# Shaping a nanobody against ribosomal protein uL14

The target is uL14, a protein of the large ribosomal subunit of Drosophila melanogaster: MSKRGRGGTAGGKFRISLGLPVGAVMNCADNTGAKNLYVIAVHGIRGRLNRLPAAGVGDMFVATVKKGKPELRKKVMPAVVIRQRKPFRRRDGVFIYFEDNAGVIVNNKGEMKGSAITGPVAKECADLWPRIASNASSIA

The starting binder is a 124-residue nanobody: QVQLQESGGGLVQAGGSLRLSCTTSGRTYSIALLSWFRQAPGEEREFVGAINYRGGITYYADSVKGRFTISRDNAKNTFYLQMNSLKTEDTAVYYCAAWLSGRRGPPSGFDYYWGQGTQVTVSS

The two are predicted to dock like this:
């Protein structure tokens, strides 16, 4: 077992079905004043994105805000997916899905811009993002 | 790293057209997104539009939708911003930026590389 297991799996988290392609809109679950998040790019290691890059729970992506406070609508910001509707398989073989697609805005250090999260945070997201986990009211 | 060079800026009359170019070099395989931003004097830098690196899918700010088009030429490592029906409020320094896909988690979310900018002036 490697002592350097920090940072999760190469190329992202555990391989799950990705529910939020570039161009998707999701709810913003934090209290920043953003109502939604629009996916314009998805982060990955060494540019391994295919022609239709997509994000899933626990992925960081580049977002714009289509609805919300005017000052937020003029910016491009990092965000992390906390819930997805598309079912995905967990290690124990159980399939899980959430009622909505949702994300939260973060800074370049992975710290949330907001201080509160509405609704549950997927375990896959909480395991990768301690600052998001600390603001979660429930983890599912 | 990634280097970006804009070109094609200049003076143009309102209603006119202009095409900006952004040539990329270096570790281009790490690029997830190529974006255009602009900054008018005394204002914050504003998102104009973007193209994902591999898929050719484009996004535009509401203020430019229908007037501006982003395209790419992979053979030349060049991205374009075609600006049509220009208005005086489009006057700004235009920047090309590359958003890199990197390691998951922080601090990879801050790997924007910027060009030097090119001035676009739209006269009435």
């Amino acid at each position: 077992m490697s002592k350097r297991g920090r940072g999760g799996t190469a190329g992202g988290k555990f391989r799950i079905s990705l529910g939020l392609p570039v161009g998707a809109v999701m709810n913003c679950a934090d209290n920043t004043g953003a109502k939604n998040l629009y996916v314009i790019a998805v982060h990955g290691i060494r540019g391994r994105l295919n022609r239709l890059p997509a994000a899933g729970v626990g992925d960081m992506f580049v977002a714009t805000v289509k609805k919300g406070k005017p000052e937020l609508r003029k910016k491009v910001m990092p965000a992390v997916v906390i819930r997805q509707r598309k079912p995905f398989r967990r290690r124990d073989g159980v399939f899980i899905y959430f009622e909505d697609n949702a994300g939260v805005i973060v800074n370049n250090k992975g710290e949330m811009k907001g201080s509160a999260i509405t609704g549950p945070v997927a375990k896959e997201c909480a395991d990768l993002w301690p600052r998001i986990a600390s603001n979660a009211s429930s983890i599912a | 790293q990634v280097q970006l060079q804009e070109s094609g800026g200049g003076l143009v009359q309102a209603g006119g057209s202009l095409r900006l170019s952004c040539t990329t070099s270096g570790r281009t395989y790490s690029i997830a997104l190529l974006s255009w931003f602009r900054q008018a004097p005394g204002e914050e830098r504003e998102f104009v539009g973007a193209i994902n690196y591999r898929g050719g899918i484009t996004y535009y700010a509401d203020s430019v939708k229908g007037r501006f088009t982003i395209s790419r030429d992979n053979a030349k490592n060049t991205f374009y911003l075609q600006m049509n029906s220009l208005k005086t409020e489009d006057t700004a320094v235009y920047y090309c930026a590359a958003w890199l896909s990197g390691r998951r988690g922080p601090p990879s979310g801050f790997d924007y590389y910027w060009g030097q900018g090119t001035q676009v002036t739209v006269s009435s």

The site centres on target strands bearing Tyr38, Ile40, Met60 and Val62, flanked by loops and helices. At the start, binder Leu33 and Tyr59 lie against target Ile40, framework residues Phe37 and Phe47 meet target Val76, and CDR3 reaches target Val62 and Trp129. Numbering is sequential along each chain and follows no antibody scheme.

All structures and effects on binding here are predicted by computation rather than measured. Each variant is compared with the parent sequence, the best design so far.

## 1. Y59M+R104T+F110Q

What happens when two aromatics and an arginine are replaced together? Predicted affinity decreases.

In the parent sequence, Tyr59 rests on target Tyr38 and Ile40, Arg104 forms a salt bridge with target Asp59 despite nearby target Lys13, and Phe110 meets target Asn108. The variant cannot be placed reliably, and no single change can be blamed.

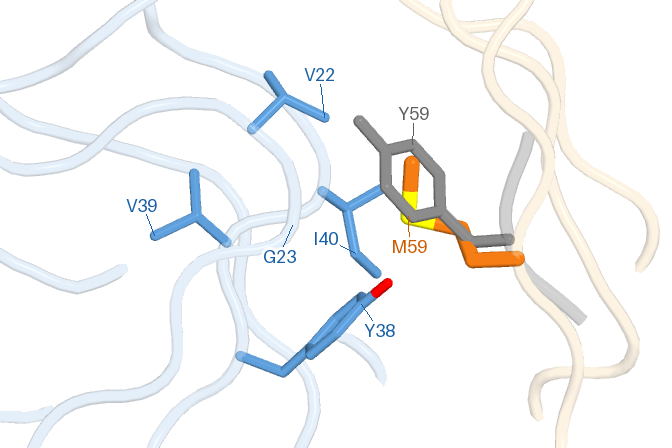
Y59M near target Tyr38 and Ile40, with the old side chain gray, the new one orange and target residues blue. Only one of the repeated predictions is pictured each time, with dashes for its possible hydrogen bonds; the text goes by what most predictions agree on, which may be fewer bonds.

## 2. G105I+P106Y+G109L

Does CDR3 benefit from three bulkier side chains? Predicted binding is essentially unchanged, so the parent sequence stays.

Ile105 only grazes the target. Tyr106 keeps the proline's contact with target Trp129 and adds hydrogen bonds to target Arg4 and Leu128, while Leu109 reaches target Met60 and Trp129. However, the binder shifts and its Arg104 loses the salt bridge, so gains and losses may cancel.

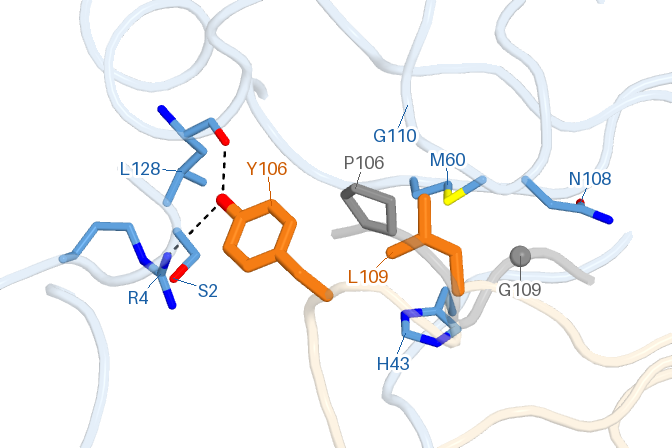
P106Y and G109L with target Arg4, His43, Met60 and Leu128.

## 3. G55N+S101P+G109L

How does Leu109 fare alongside an asparagine in CDR2 and a proline in CDR3? This combination is expected to reduce affinity sharply.

Neither original glycine has a steady target contact, and Ser101 only brushes target His43, Gly44 and Arg46. All three changes restrict the backbone, which might distort the loops, but without a reliable model of the complex the cause remains open.

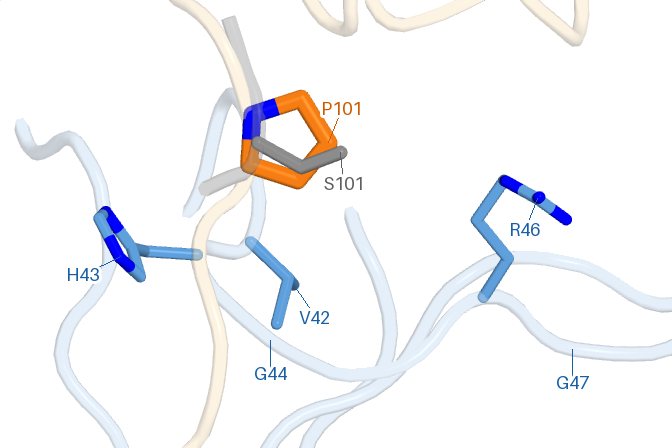
S101P beside target His43, Gly44 and Arg46.

## 4. S101P

What does the proline do alone? Predicted affinity stays about level, and the change is not kept.

Pro101 settles against target Gly44 and Ile45. The binder moves, gaining a salt bridge from its Glu44 to target Lys75 but losing contacts at target Tyr38, Ala41 and Val76. Proline alone therefore does not account for the previous result.

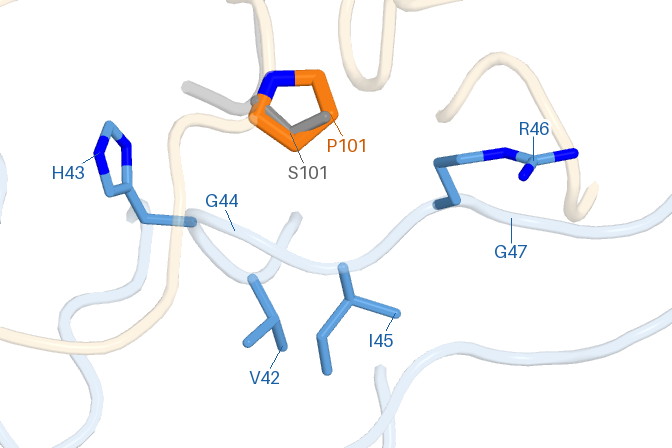
S101P with target Gly44, Ile45 and Arg46.

## 5. S101T

And if position 101 keeps its hydroxyl but gains a methyl group? Predicted binding is about the same, so serine stays.

Where serine makes only light contact, Thr101 hydrogen-bonds to the backbone of target Gly44 and Ile45. The binder shifts, separating its Tyr59 from target Ile40 and its Pro106 from target Trp129, which may offset the new bonds.

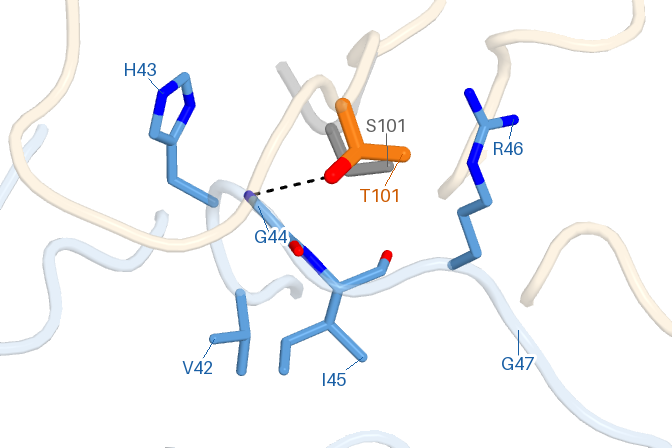
S101T alongside target Gly44, Ile45 and Arg46.

## 6. Y29E

Can an acidic residue in CDR1 contribute? Predicted affinity hardly moves, and the parent sequence stands.

Tyr29 has no steady partner, whereas Glu29 lies against target Arg46 and hydrogen-bonds to it through its own backbone. The repositioned framework gains salt bridges to target Lys74 and Lys75, but binder Tyr59 leaves target Tyr38 and Ile40, apparently an even trade.

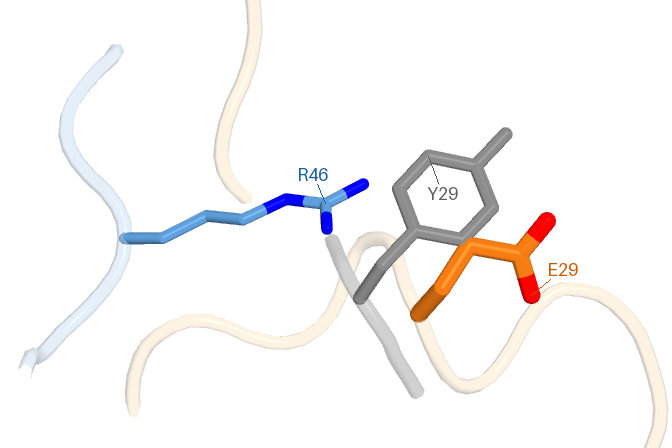
Y29E and target Arg46.

## 7. F110L

Does position 110 need its aromatic ring? With leucine there, predicted binding is roughly unchanged, and phenylalanine is retained.

Phe110 leans on target Asn108. In a shifted pose, Leu110 also reaches target His43, Met60 and Pro78 and forms a backbone hydrogen bond with Asn108. The contacts do not explain why this brings no benefit.

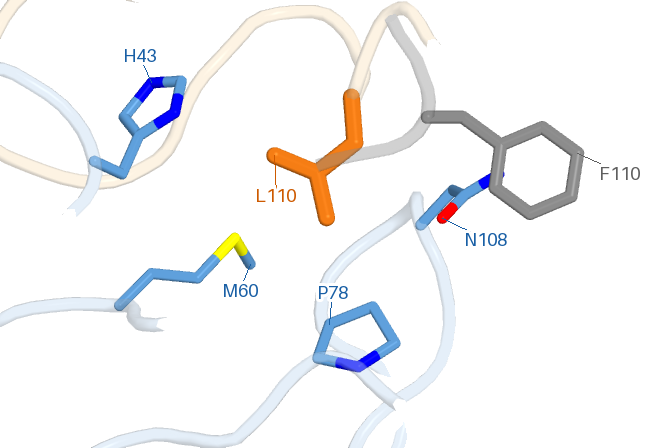
F110L among target His43, Met60, Pro78 and Asn108.

## 8. S101A

What if Ser101 simply loses its hydroxyl? Predicted affinity increases, and S101A enters the parent sequence.

Serine's glancing contacts give way to alanine packing against target Arg46. Binder Trp99 gains contact with target Ala41 and Val42, and binder Arg104 with target Ile45. A small nonpolar side chain may fit this loop without the repositioning seen with proline and threonine.

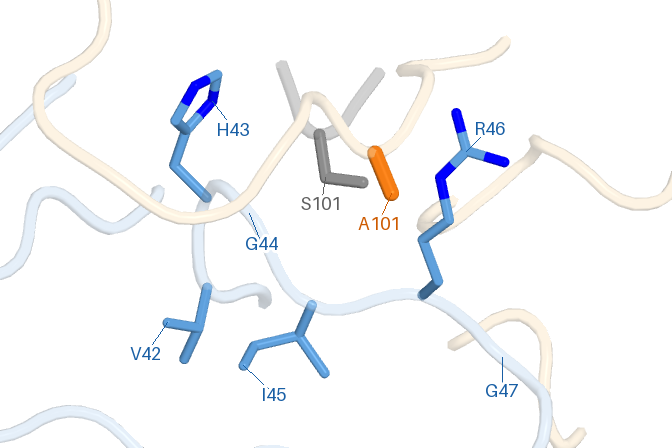
S101A beside the target stretch from Val42 to Gly47.

## 9. G55T+G102V+S108R

What follows when two glycines become branched residues and a serine becomes arginine? Predicted binding is greatly improved, and all three changes are carried forward.

The old residues touch the target lightly at most. Now the binder shifts: Val102 makes a backbone hydrogen bond to target His43, while Arg108 and Ala101 press against that histidine. Thr55 skims target Pro53, and binder Trp99 exchanges target Ala41 and Val42 for Val76 and Pro78. Enclosing His43 plausibly helps, though no change is tested alone.

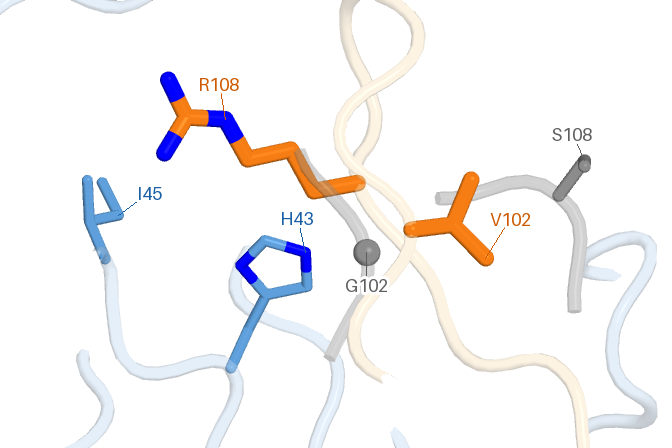
S108R and G102V near target His43 and Ile45, with the old binder laid onto the new pose.

## 10. A32M+R103Y+P107V

Is anything gained with methionine in CDR1 plus tyrosine and valine in CDR3? Predicted affinity is much the same, and none is adopted.

Met32 and Tyr103 firm up faint contacts around target Ala41 to His43, and Val107 meets target Trp129 as proline does. Binder Phe110 loses target Val42, however, so the packing may merely be redistributed.

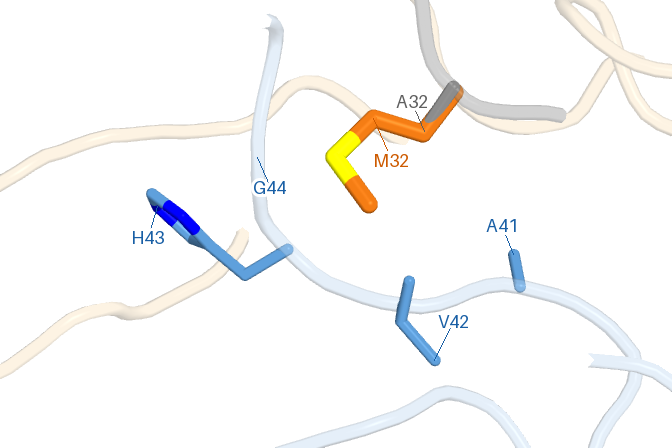
A32M next to target Ala41, Val42 and His43.

## 11. P107L

How about leucine at position 107? This change is expected to enhance affinity, and it joins the parent sequence.

Pro107 contacts target Trp129, while Leu107 covers both that residue and its helical neighbour Leu128. Leucine reaches farther than proline or valine, which probably suits this hydrophobic patch. A close approach between binder Lys65 and target Lys66 also disappears, possibly easing repulsion.

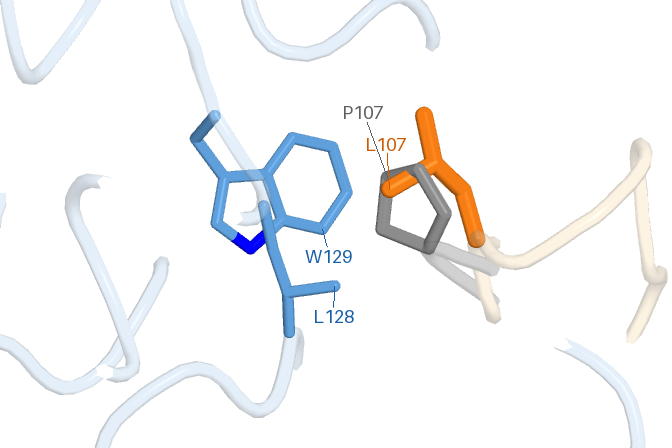
P107L with target Leu128 and Trp129.

## 12. D111E

Does lengthening an acidic side chain in CDR3 matter? Predicted binding is effectively unchanged, so aspartate remains.

Asp111 only brushes target Asn108, and Glu111 finds no lasting partner. With the charge preserved and little contact at stake, the extra methylene seems unimportant.

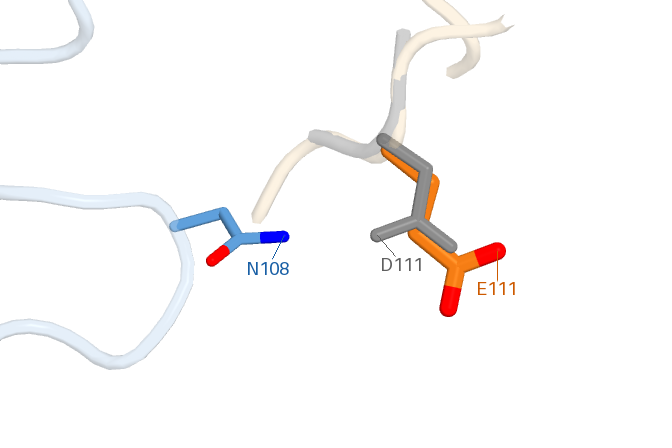
D111E and target Asn108.

## 13. F110L

What does leucine at 110 do in the present parent sequence? Predicted affinity decreases steeply, and the change is rejected.

By now Phe110 nestles among target Val42, His43, Met60, Phe61 and Val62. Leucine keeps the last three but loses Val42 and His43, and gains elsewhere do not compensate. The ring appears to fill a space it did not occupy at variant 7, so a change tolerated in one pose can be costly in another.

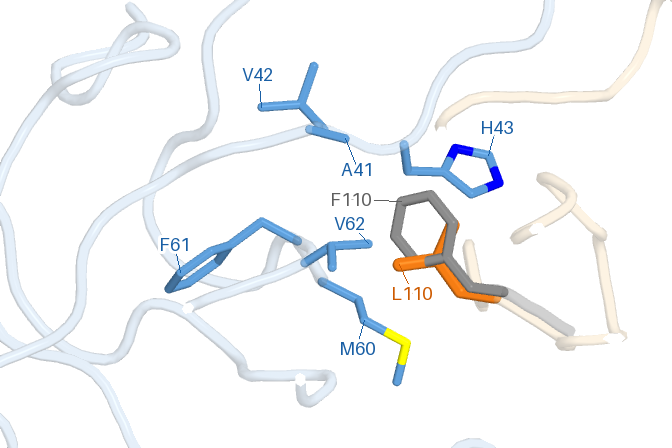
F110L among target Val42, His43, Met60, Phe61 and Val62.

## 14. R54W

Would tryptophan serve better than arginine in CDR2? The two give similar predicted affinity, and Arg54 stays.

Arginine hydrogen-bonds to the backbone of target Arg48. Tryptophan bonds to that of target Ile45 instead and lies against target Ile45 and Arg46. One hold on this stretch seems about as useful as the other.

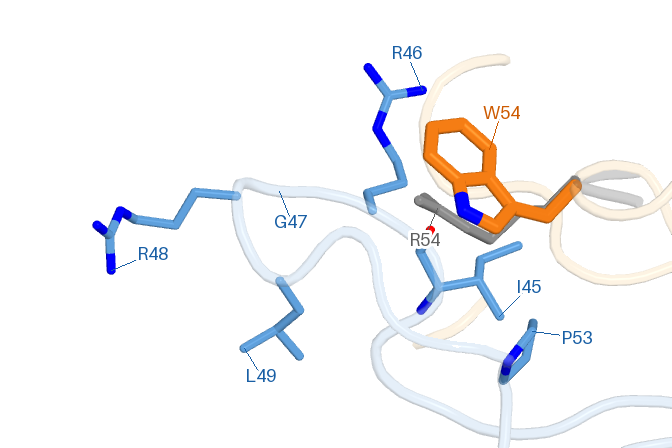
R54W near target Ile45, Arg46 and Arg48.

## 15. G109L

What does leucine at 109 do without companion changes? Predicted binding is improved, and the change is kept.

The backbone hydrogen bond from Gly109 to target His43 survives, and the new side chain adds contact with target Met60 and Trp129. Burying these nonpolar surfaces without losing other contacts is the likely benefit. In variants 2 and 3, the accompanying changes or the earlier parent sequence may have prevented it.

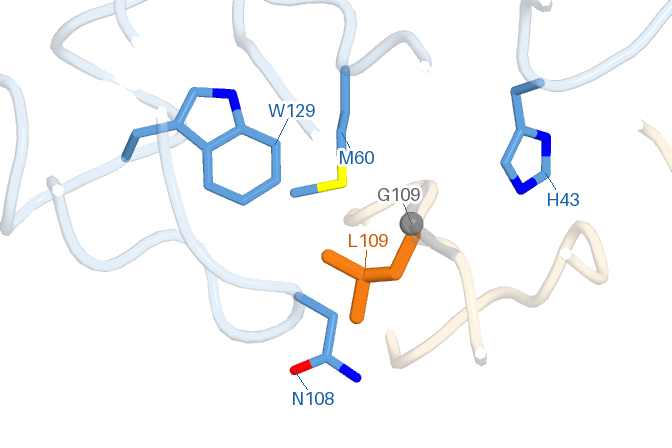
G109L with target His43, Met60 and Trp129.

## 16. Y59L

How does leucine compare with tyrosine at position 59? Predicted affinity is about equal, so tyrosine stays.

Both lie against target Tyr38 and Ile40, and leucine also reaches target Thr64. Hydrophobic contact here apparently requires neither the ring nor its hydroxyl.

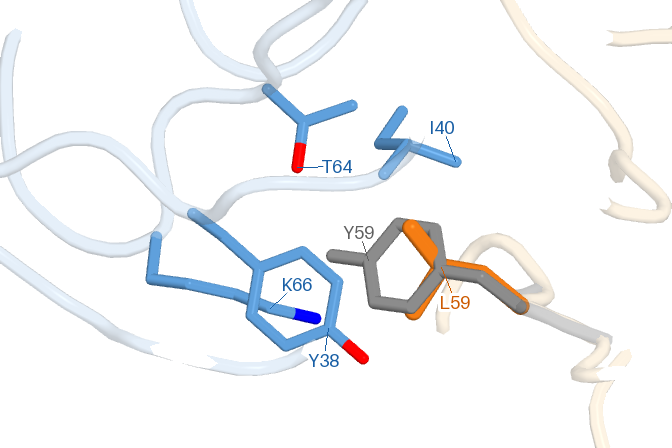
Y59L beside target Tyr38, Ile40 and Thr64.

## What uL14 wants from a binder

The best design is variant 15, which carries G55T+S101A+G102V+P107L+S108R+G109L and has far better predicted binding than the start: QVQLQESGGGLVQAGGSLRLSCTTSGRTYSIALLSWFRQAPGEEREFVGAINYRTGITYYADSVKGRFTISRDNAKNTFYLQMNSLKTEDTAVYYCAAWLAVRRGPLRLFDYYWGQGTQVTVSS

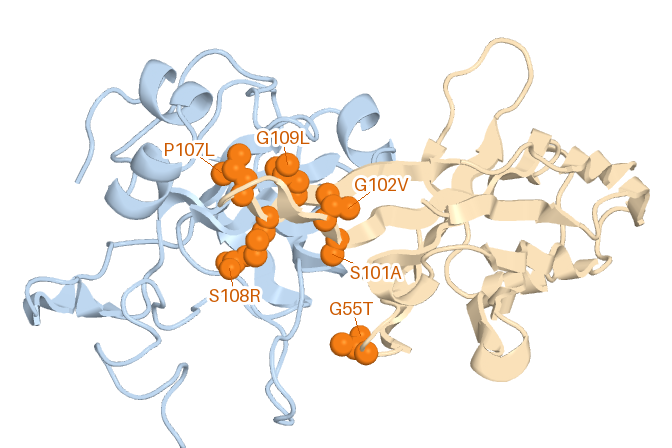
The final complex, with the target pale blue, the binder pale orange and side chains that differ from the start as orange spheres.

The predictions favor a CDR3 that surrounds target His43 and covers the nonpolar surface nearby. That means a small alanine at binder position 101, backbone hydrogen bonds to the histidine from 102 and 109, and leucines at 107 and 109 against target Leu128, Trp129 and Met60. Phenylalanine is preferred at 110, spanning target Val42 and Met60 to Val62. Binder Arg108 contacts His43 and forms a salt bridge with target Asp59 in the final model, though its separate contribution is unknown.

Around this core, binder Trp99, Phe37 and Phe47 provide aromatic contact with target Val76, while binder Leu33 and a tyrosine or leucine at 59 cover target Ile40.

The predictions argue against replacing Phe110 with leucine once its ring is seated, and against the combinations in variants 1 and 3. They also show little reward for extra bulk, hydrogen bonds or salt bridges that come at the expense of existing contacts.